Mutating a helical minibinder against a pneumococcal DUF859 protein

The target is a DUF859 domain-containing protein from Streptococcus pneumoniae, or possibly one domain of it: MTKFINSSGSLHLNIYIEQVSQDIANNSSRVSWKATVDRDGAYRTYTYGNISNLSVWLNGSSVHSSHPNFDTSGQEFTLASGEVTIPHSGDGTKTFAVWASVGPKQRSTWKHYRVSKLYSFKHSSI

The starting binder has 64 residues: QSLYDMREELEEMMEDYREMEKMFEEMLESGDPLLSEDGAKDIMRQLNRMRKRLDAMEEALAQQ

Predicted complex (target, then binder):
């Protein structure tokens, strides 16, 4: 499981990526993703319901767009999660871009996004 | 959401795209032994998909 973090002040956007299974016949993997937020220290709770904007892109394509409520009390709070099938490259390996952002729909300086690589090994040889 | 917020978000996404493009180019140039020719082609396809989507967003904002 790989965790990517981006911070703005005391607020963190966390993206978790895990290859949960392989499909050798189709040269693909089932990949789970989870987006969370947390804060340094304990602050007053703020809820950003219908004013938030969460976007997640994997492998160059959007896999999620929503307006979740979230809590800034300092405990890690799950914004959304899901699974997606990602095809491997021709050699059976895969490296793909992970990008995500979250923030209020209106102007905000704390929108976060992250671009990185996730290197997945090809199917196992069982 | 205001057009102003959407343009600001697009600019941030374009900056991230450029950083990712640079990271992949450096990976290709370094001769990473784990990166095959098929892997390199796949990375280029990912970059192309992201660029096309960002261009489409930019065009849509320009029409508003």
């Amino acid at each position: 499981m790989t965790k990517f973090i981006n911070s703005s002040g005391s607020l963190h956007l966390n993206i978790y990526i895990e290859q949960v299974s392989q499909d050798i016949a189709n040269n693909s993997s089932r990949v789970s993703w989870k987006a969370t937020v947390d804060r340094d220290g304990a602050y007053r709770t703020y809820t950003y319901g219908n004013i938030s904007n969460l976007s997640v892109w994997l492998n160059g394509s959007s896999v999620h767009s929503s307006h979740p409520n979230f809590d800034t009390s300092g405990q890690e709070f799950t914004l959304a999660s899901g699974e997606v099938t990602i095809p491997h490259s021709g050699d059976g390996t895969k490296t793909f871009a992970v990008w995500a952002s979250v923030g209020p729909k209106q102007r905000s300086t704390w929108k976060h996004y992250r671009v990185s690589k996730l290197y997945s090994f090809k199917h196992s040889s069982i | 959401q205001s057009l102003y917020d959407m343009r600001e978000e697009l600019e941030e996404m374009m900056e991230d795209y450029r950083e990712m493009e640079k990271m992949f180019e450096e990976m290709l140039e370094s001769g990473d032994p784990l990166l095959s020719e098929d892997g390199a082609k796949d990375i280029m396809r990912q970059l192309n998909r992201m660029r096309k989507r960002l261009d489409a967003m930019e065009e849509a904002l320009a029409q508003q």

The site is mostly β-strand, bordered by loops, and the binder meets it with two helices. Helix 1 lies against the target's Trp57, Ala97 and Trp99, while helix 2 runs from the target's loop around Asp91, past Lys94 to Ala97, and on to Asn59 and Ser61. All structures and binding outcomes here come from computational prediction, and none has been measured. Each round mutates the current lead, initially the starting binder.

Round 1. The mutation is Met20 to Trp in helix 1, where the methionine rests against the target's Ala97. The predicted binding verdict is unfavorable, and the variant has no reliable placement on the target. An indole is probably too bulky for this space.

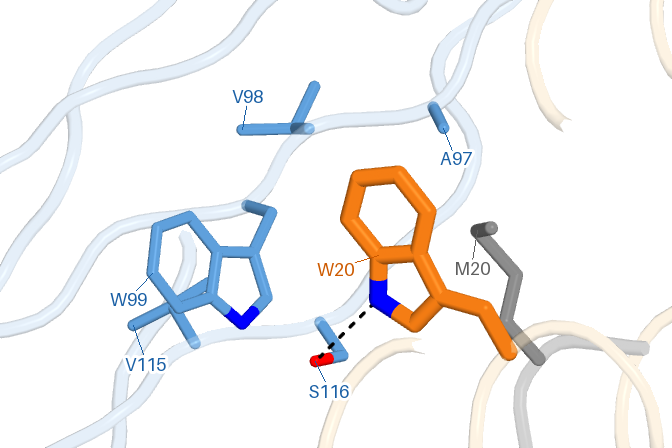
Met20 to Trp near target Ala97, Trp99 and Ser116, with the old side chain gray, the new one orange and target residues blue. Here and below, any dashes link polar atoms that lie close in one sampled model; only those that persist from model to model count as bonds in the text.

Round 2. Gln46 to Val changes a helix 2 residue that touches the target's Asn59 and Phe96 and hydrogen-bonds to the backbone of its Thr95 and Ala97. Against the current lead, the variant ranks lower for predicted binding. No dependable complex emerges, plausibly because valine's short hydrocarbon side chain cannot make those hydrogen bonds.

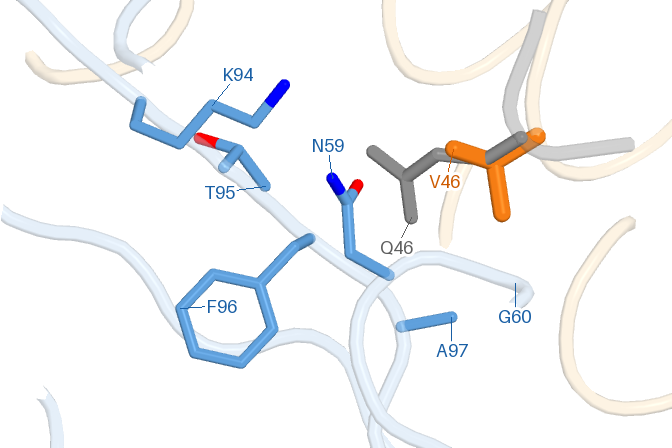
Gln46 to Val near target Asn59, Thr95, Phe96 and Ala97.

Round 3. Asp38 to Gln comes with Gln46 to Ile, both in helix 2. Asp38 sits against the target's Gly90 and Asp91, bonding to the latter's backbone, while Gln46 holds the strand as above. The pair would seem to leave predicted affinity lower, with the binding mode unresolved. Losing the Gln46 hydrogen bonds could explain this, but the two effects can't be separated.

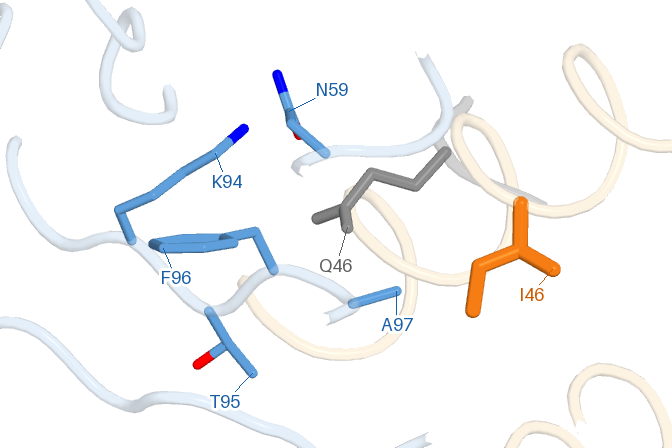
Gln46 to Ile, overlaid on the earlier pose, near target Asn59, Thr95 and Ala97.

Round 4. Arg49 to Leu replaces a helix 2 side chain that hydrogen-bonds to the backbone of the target's Asn59. The mutation is predicted to disfavor binding. There is no trustworthy geometry to inspect, but leucine cannot donate a hydrogen bond from its side chain, which is the likely cost.

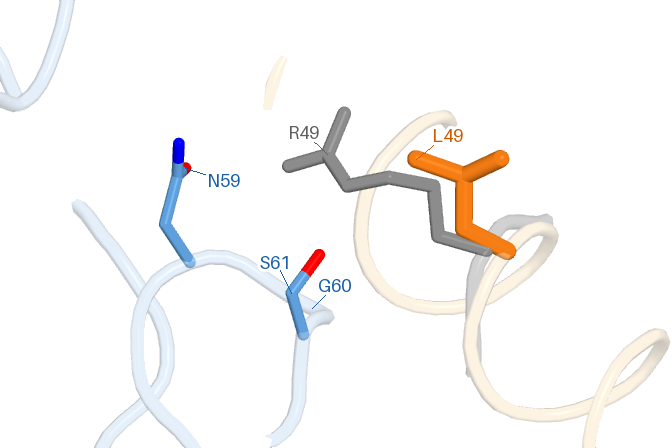
Arg49 to Leu beside target Asn59, Gly60 and Ser61.

Round 5. Phe24 to Asp alters a helix 1 residue with no consistent target contact. Should it be adopted, the target is expected to be held more weakly. The variant's placement is uncertain, and interface contacts don't explain the loss. Phe24 may support the binder's own packing, where a charge would be costly.

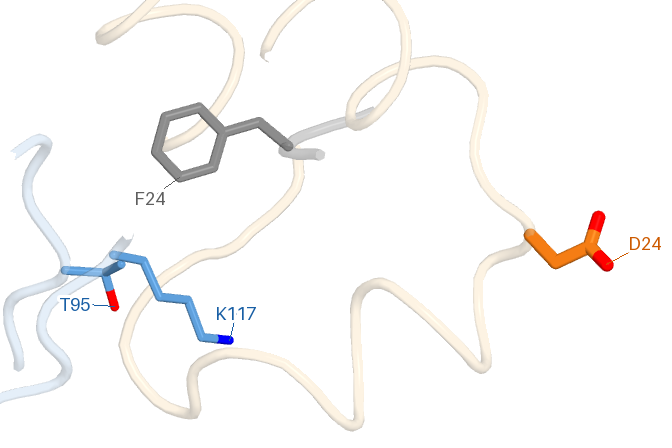
Phe24 to Asp, overlaid on the earlier pose, near target Thr95 and Lys117.

Round 6. Asp16 to Glu in helix 1 is paired with Arg53 to Ile in helix 2. Asp16 touches and hydrogen-bonds to the target's Trp99, and Arg53 lies against its Trp57 and Ser61. Looking at the pair, the computed verdict is unfavorable, with no clear docking arrangement. Glutamate's extra methylene may misplace the carboxylate, or isoleucine may be too short to cover the target's Trp57.

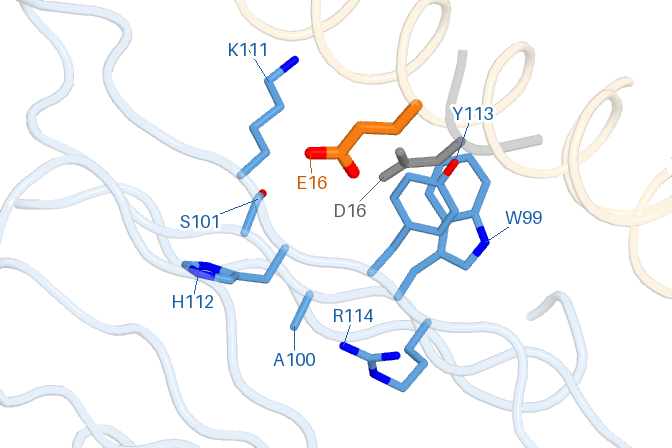
Asp16 to Glu near target Trp99, Ser101 and Arg114.

Round 7. Phe24 to Trp puts a larger aromatic at the helix 1 position that makes no lasting target contact. Benchmarked against the current lead, it ranks lower in predicted binding and yields no usable contacts. Since aspartate also loses here, phenylalanine may offer both the size and the hydrophobicity that the binder's fold needs.

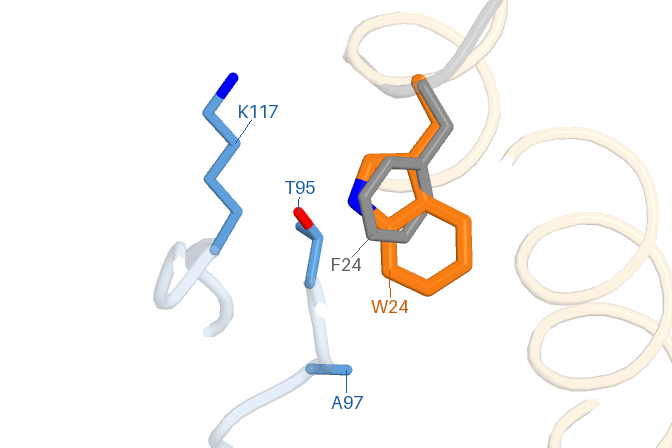
Phe24 to Trp, overlaid on the earlier pose, near target Thr95, Ala97 and Lys117.

Round 8. Gln46 to Trp swaps out the amide that bonds to the backbone of the target's Thr95 and Ala97. Modelled affinity comes out lower, and the binder finds no convincing seat. With both small and large hydrophobes losing, glutamine's hydrogen bonding looks more important than the surface it covers.

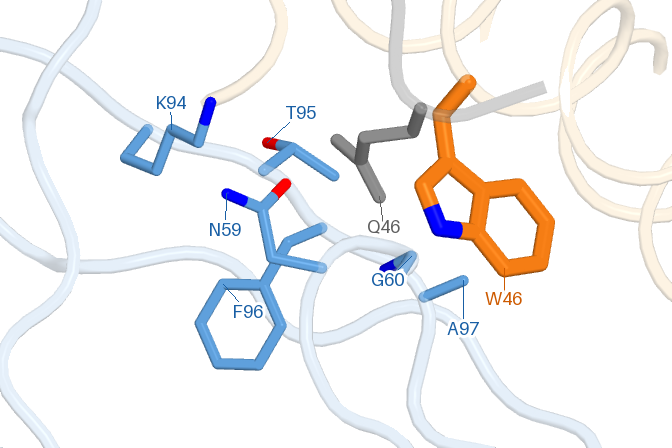
Gln46 to Trp near target Asn59, Thr95, Phe96 and Ala97.

Round 9. Glu19 to Asn shortens and neutralizes a helix 1 side chain that has no regular target partner. This mutation is predicted to favor binding, and the variant becomes the current lead. Asn19 has no regular partner either, but binder Asp16 now touches target Ser116, and binder Ser36 gains a hydrogen bond to target Thr93. The effect looks indirect, perhaps a subtle reseating of the binder.

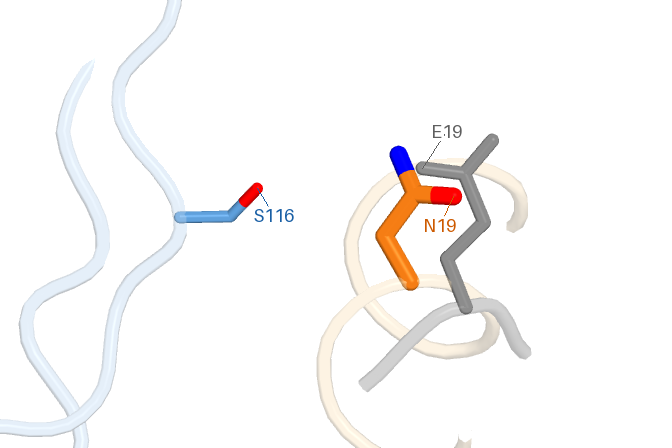
Glu19 to Asn near target Ser116.

Round 10. Next is Asp16 to Thr. In the current lead, this aspartate hydrogen-bonds to the target's Trp99, forms a salt bridge with its Arg114 and touches its Ser116. With threonine, the target is expected to be held far more weakly. The complex is poorly defined, probably because a neutral, β-branched residue gives up the salt bridge and suits a helix poorly.

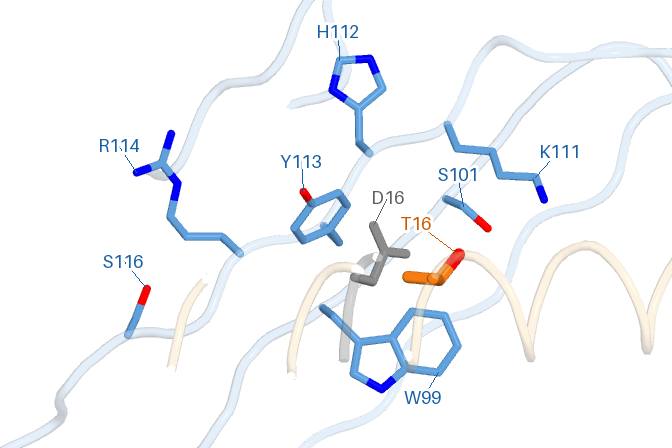
Asp16 to Thr near target Trp99, Arg114 and Ser116.

Round 11. Met13 to Gln in helix 1 accompanies Ser36 to His in the connecting loop. Met13 leans on the target's Trp99, and Ser36 hydrogen-bonds to its Asp91 and Thr93. The predicted verdict is strongly unfavorable, with no credible bound structure. Glutamine may be too polar for the indole, or histidine too large for serine's place, and both could contribute.

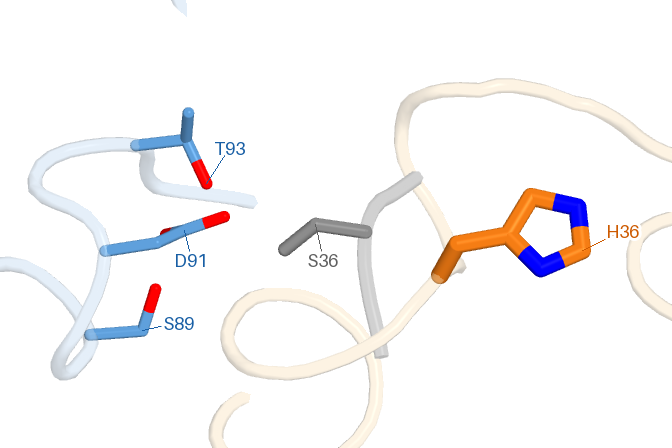
Ser36 to His, overlaid on the earlier pose, near target Ser89, Asp91 and Thr93.

Round 12. Gln46 to Arg replaces a residue that now hydrogen-bonds to the target's Asn59 as well as the backbone of its Thr95 and Ala97. The variant ranks far below the current lead for predicted binding and can't be placed reliably. Polarity alone seems insufficient: an amide both donates and accepts hydrogen bonds, whereas arginine's longer side chain only donates.

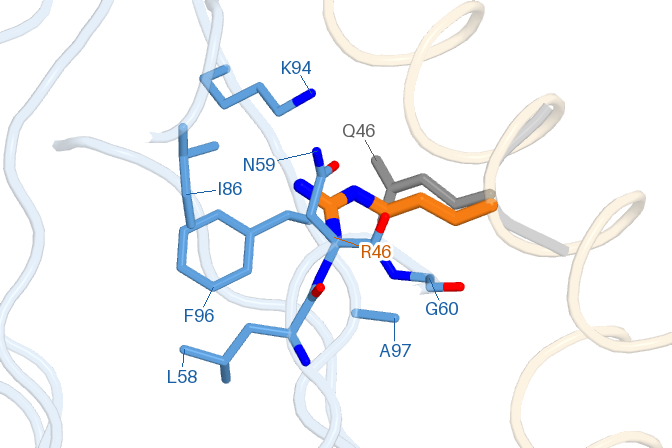
Gln46 to Arg, overlaid on the earlier pose, near target Asn59, Lys94, Phe96 and Ala97.

Round 13. Met20 to Leu is combined with Asp38 to Glu. Met20 now rests on the target's Trp99 and Ser116, while Asp38 touches its Gly90 and bonds to the backbone of its Asp91. The pair would seem to leave predicted affinity higher, so both carry forward. Leu20 fits against the target's Ala97, Ser116 and Lys117. Glu38 bonds to the backbone of both target Gly90 and Asp91, though it remains near the latter's negative charge. Binder Asn19 also gains hydrogen bonds to target Ser116, and binder Met23 meets target Leu118. Compact leucine may seat helix 1 in a way tryptophan cannot, but neither mutation is tested alone.

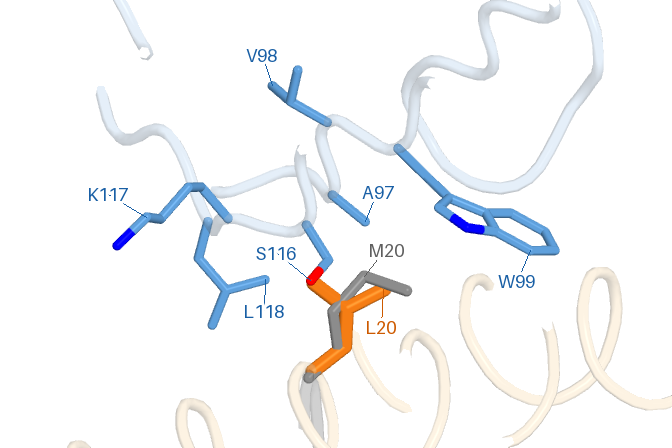
Met20 to Leu near target Ala97, Ser116, Lys117 and Leu118.

Round 14. Asp16 to Glu now comes with Glu38 to Lys. Asp16 engages the target's Trp99, Arg114 and Ser116, and Glu38 its loop backbone at Gly90 and Asp91. Together they are predicted to strongly disfavor binding, leaving no well-defined complex. Lysine might look like a natural partner for target Asp91, but it cannot accept backbone hydrogen bonds as a carboxylate can. Glu16 could equally be responsible, since it also features in the loss in round 6.

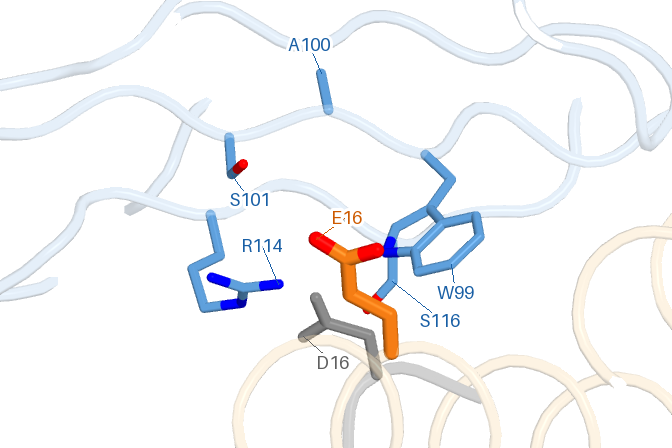
Asp16 to Glu, overlaid on the earlier pose, near target Trp99, Arg114 and Ser116.

Round 15. Ile43 to Val removes one carbon from a helix 2 residue touching the target's Thr95. With valine, the target is expected to be held more tightly, and the mutation is kept. Val43 retains that contact, while helix 1 gains a hydrogen bond from Glu12 to target His112, a salt bridge from Glu15 to target Arg114, and packing of Met27 against target Leu118. The smaller side chain may let the helices settle more closely onto the strands.

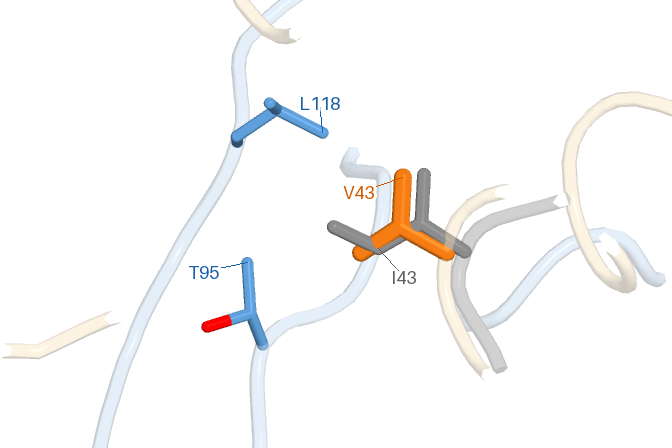
Ile43 to Val near target Thr95 and Leu118.

Round 16. Leu34 to Asn changes a loop residue lying against the target's Ser120. The computed binding verdict is about neutral, and the current lead keeps leucine. Asn34 makes the same contact, suggesting tolerance here. The binder's Glu12 and Glu15 lose their bonds to target His112 and Arg114, so those bonds may not be decisive.

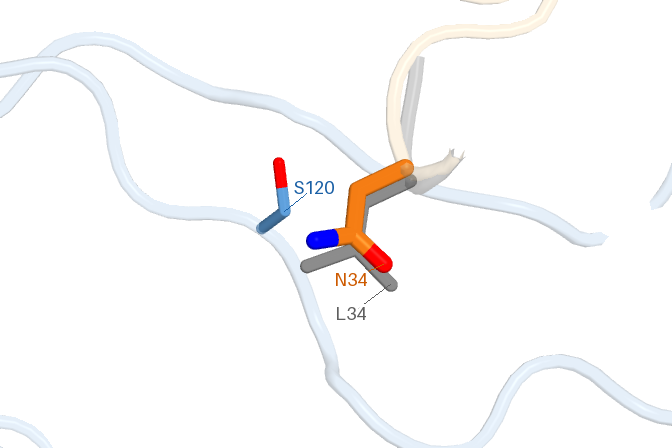
Leu34 to Asn beside target Ser120.

Round 17. Glu9 to Arg and Met23 to Gln both lie in helix 1. Glu9 only grazes the target's Asn53, while Met23 rests on its Lys117 and Leu118. Benchmarked against the current lead, the variant ranks higher for predicted binding, and both mutations stay. Gln23 preserves the packing and adds hydrogen bonds to the backbone of target Ser116 and Leu118. Arg9 bonds to target Ser101 and lies against His112, despite the target's positive Arg114 nearby, and binder Asp5 reaches the backbone of target Arg107. The added hydrogen bonds probably help, though the credit can't be divided.

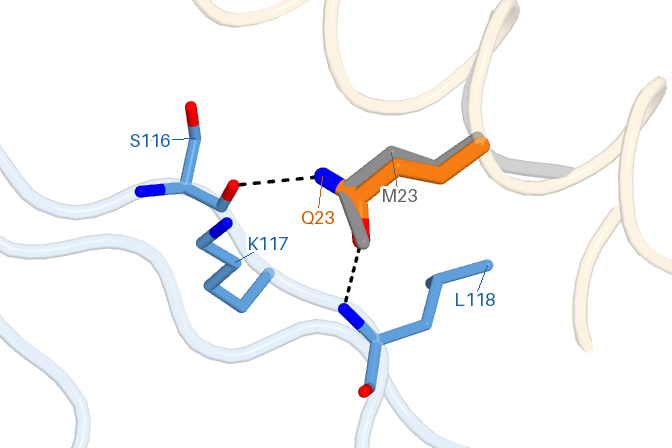
Met23 to Gln near target Ser116, Lys117 and Leu118.

The best design carries Glu9 to Arg, Glu19 to Asn, Met20 to Leu, Met23 to Gln, Asp38 to Glu and Ile43 to Val. It ranks far above the start in predicted binding, with a confidently modelled interface.

Its sequence is: QSLYDMRERLEEMMEDYRNLEKQFEEMLESGDPLLSEEGAKDVMRQLNRMRKRLDAMEEALAQQ

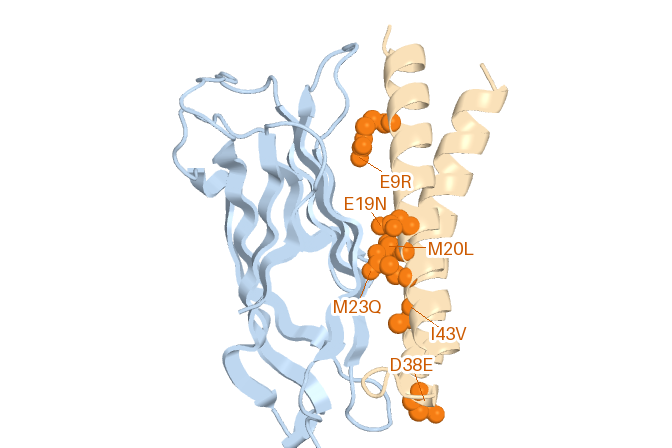
The whole final complex, with the target pale blue, the binder pale orange and side chains that differ from the start as orange spheres.

So what does this target want? The predictions favor amides that hydrogen-bond to its strand backbone: binder Gln46 at target Thr95 and Ala97, and binder Asn19 and Gln23 along target Ser116 to Leu118. They also favor a short acid at binder position 16, facing target Trp99 and Arg114, and arginine at 49 for the backbone of target Asn59. Modest hydrophobes suit the packing positions, with leucine at 20 and valine at 43, and Phe24 is best retained.

Support for the binder's Leu20 and Gln23 comes only from paired mutations. The same holds for its Met13 and Arg53 against the target's tryptophans, its Arg9 near target Ser101, and its small Ser36 and acidic Glu38 at the target's Asp91 loop. The predictions argue most clearly against replacing binder Gln46 or Asp16, putting a bulky aromatic at 20, or trading a backbone hydrogen bond for a hydrophobic side chain.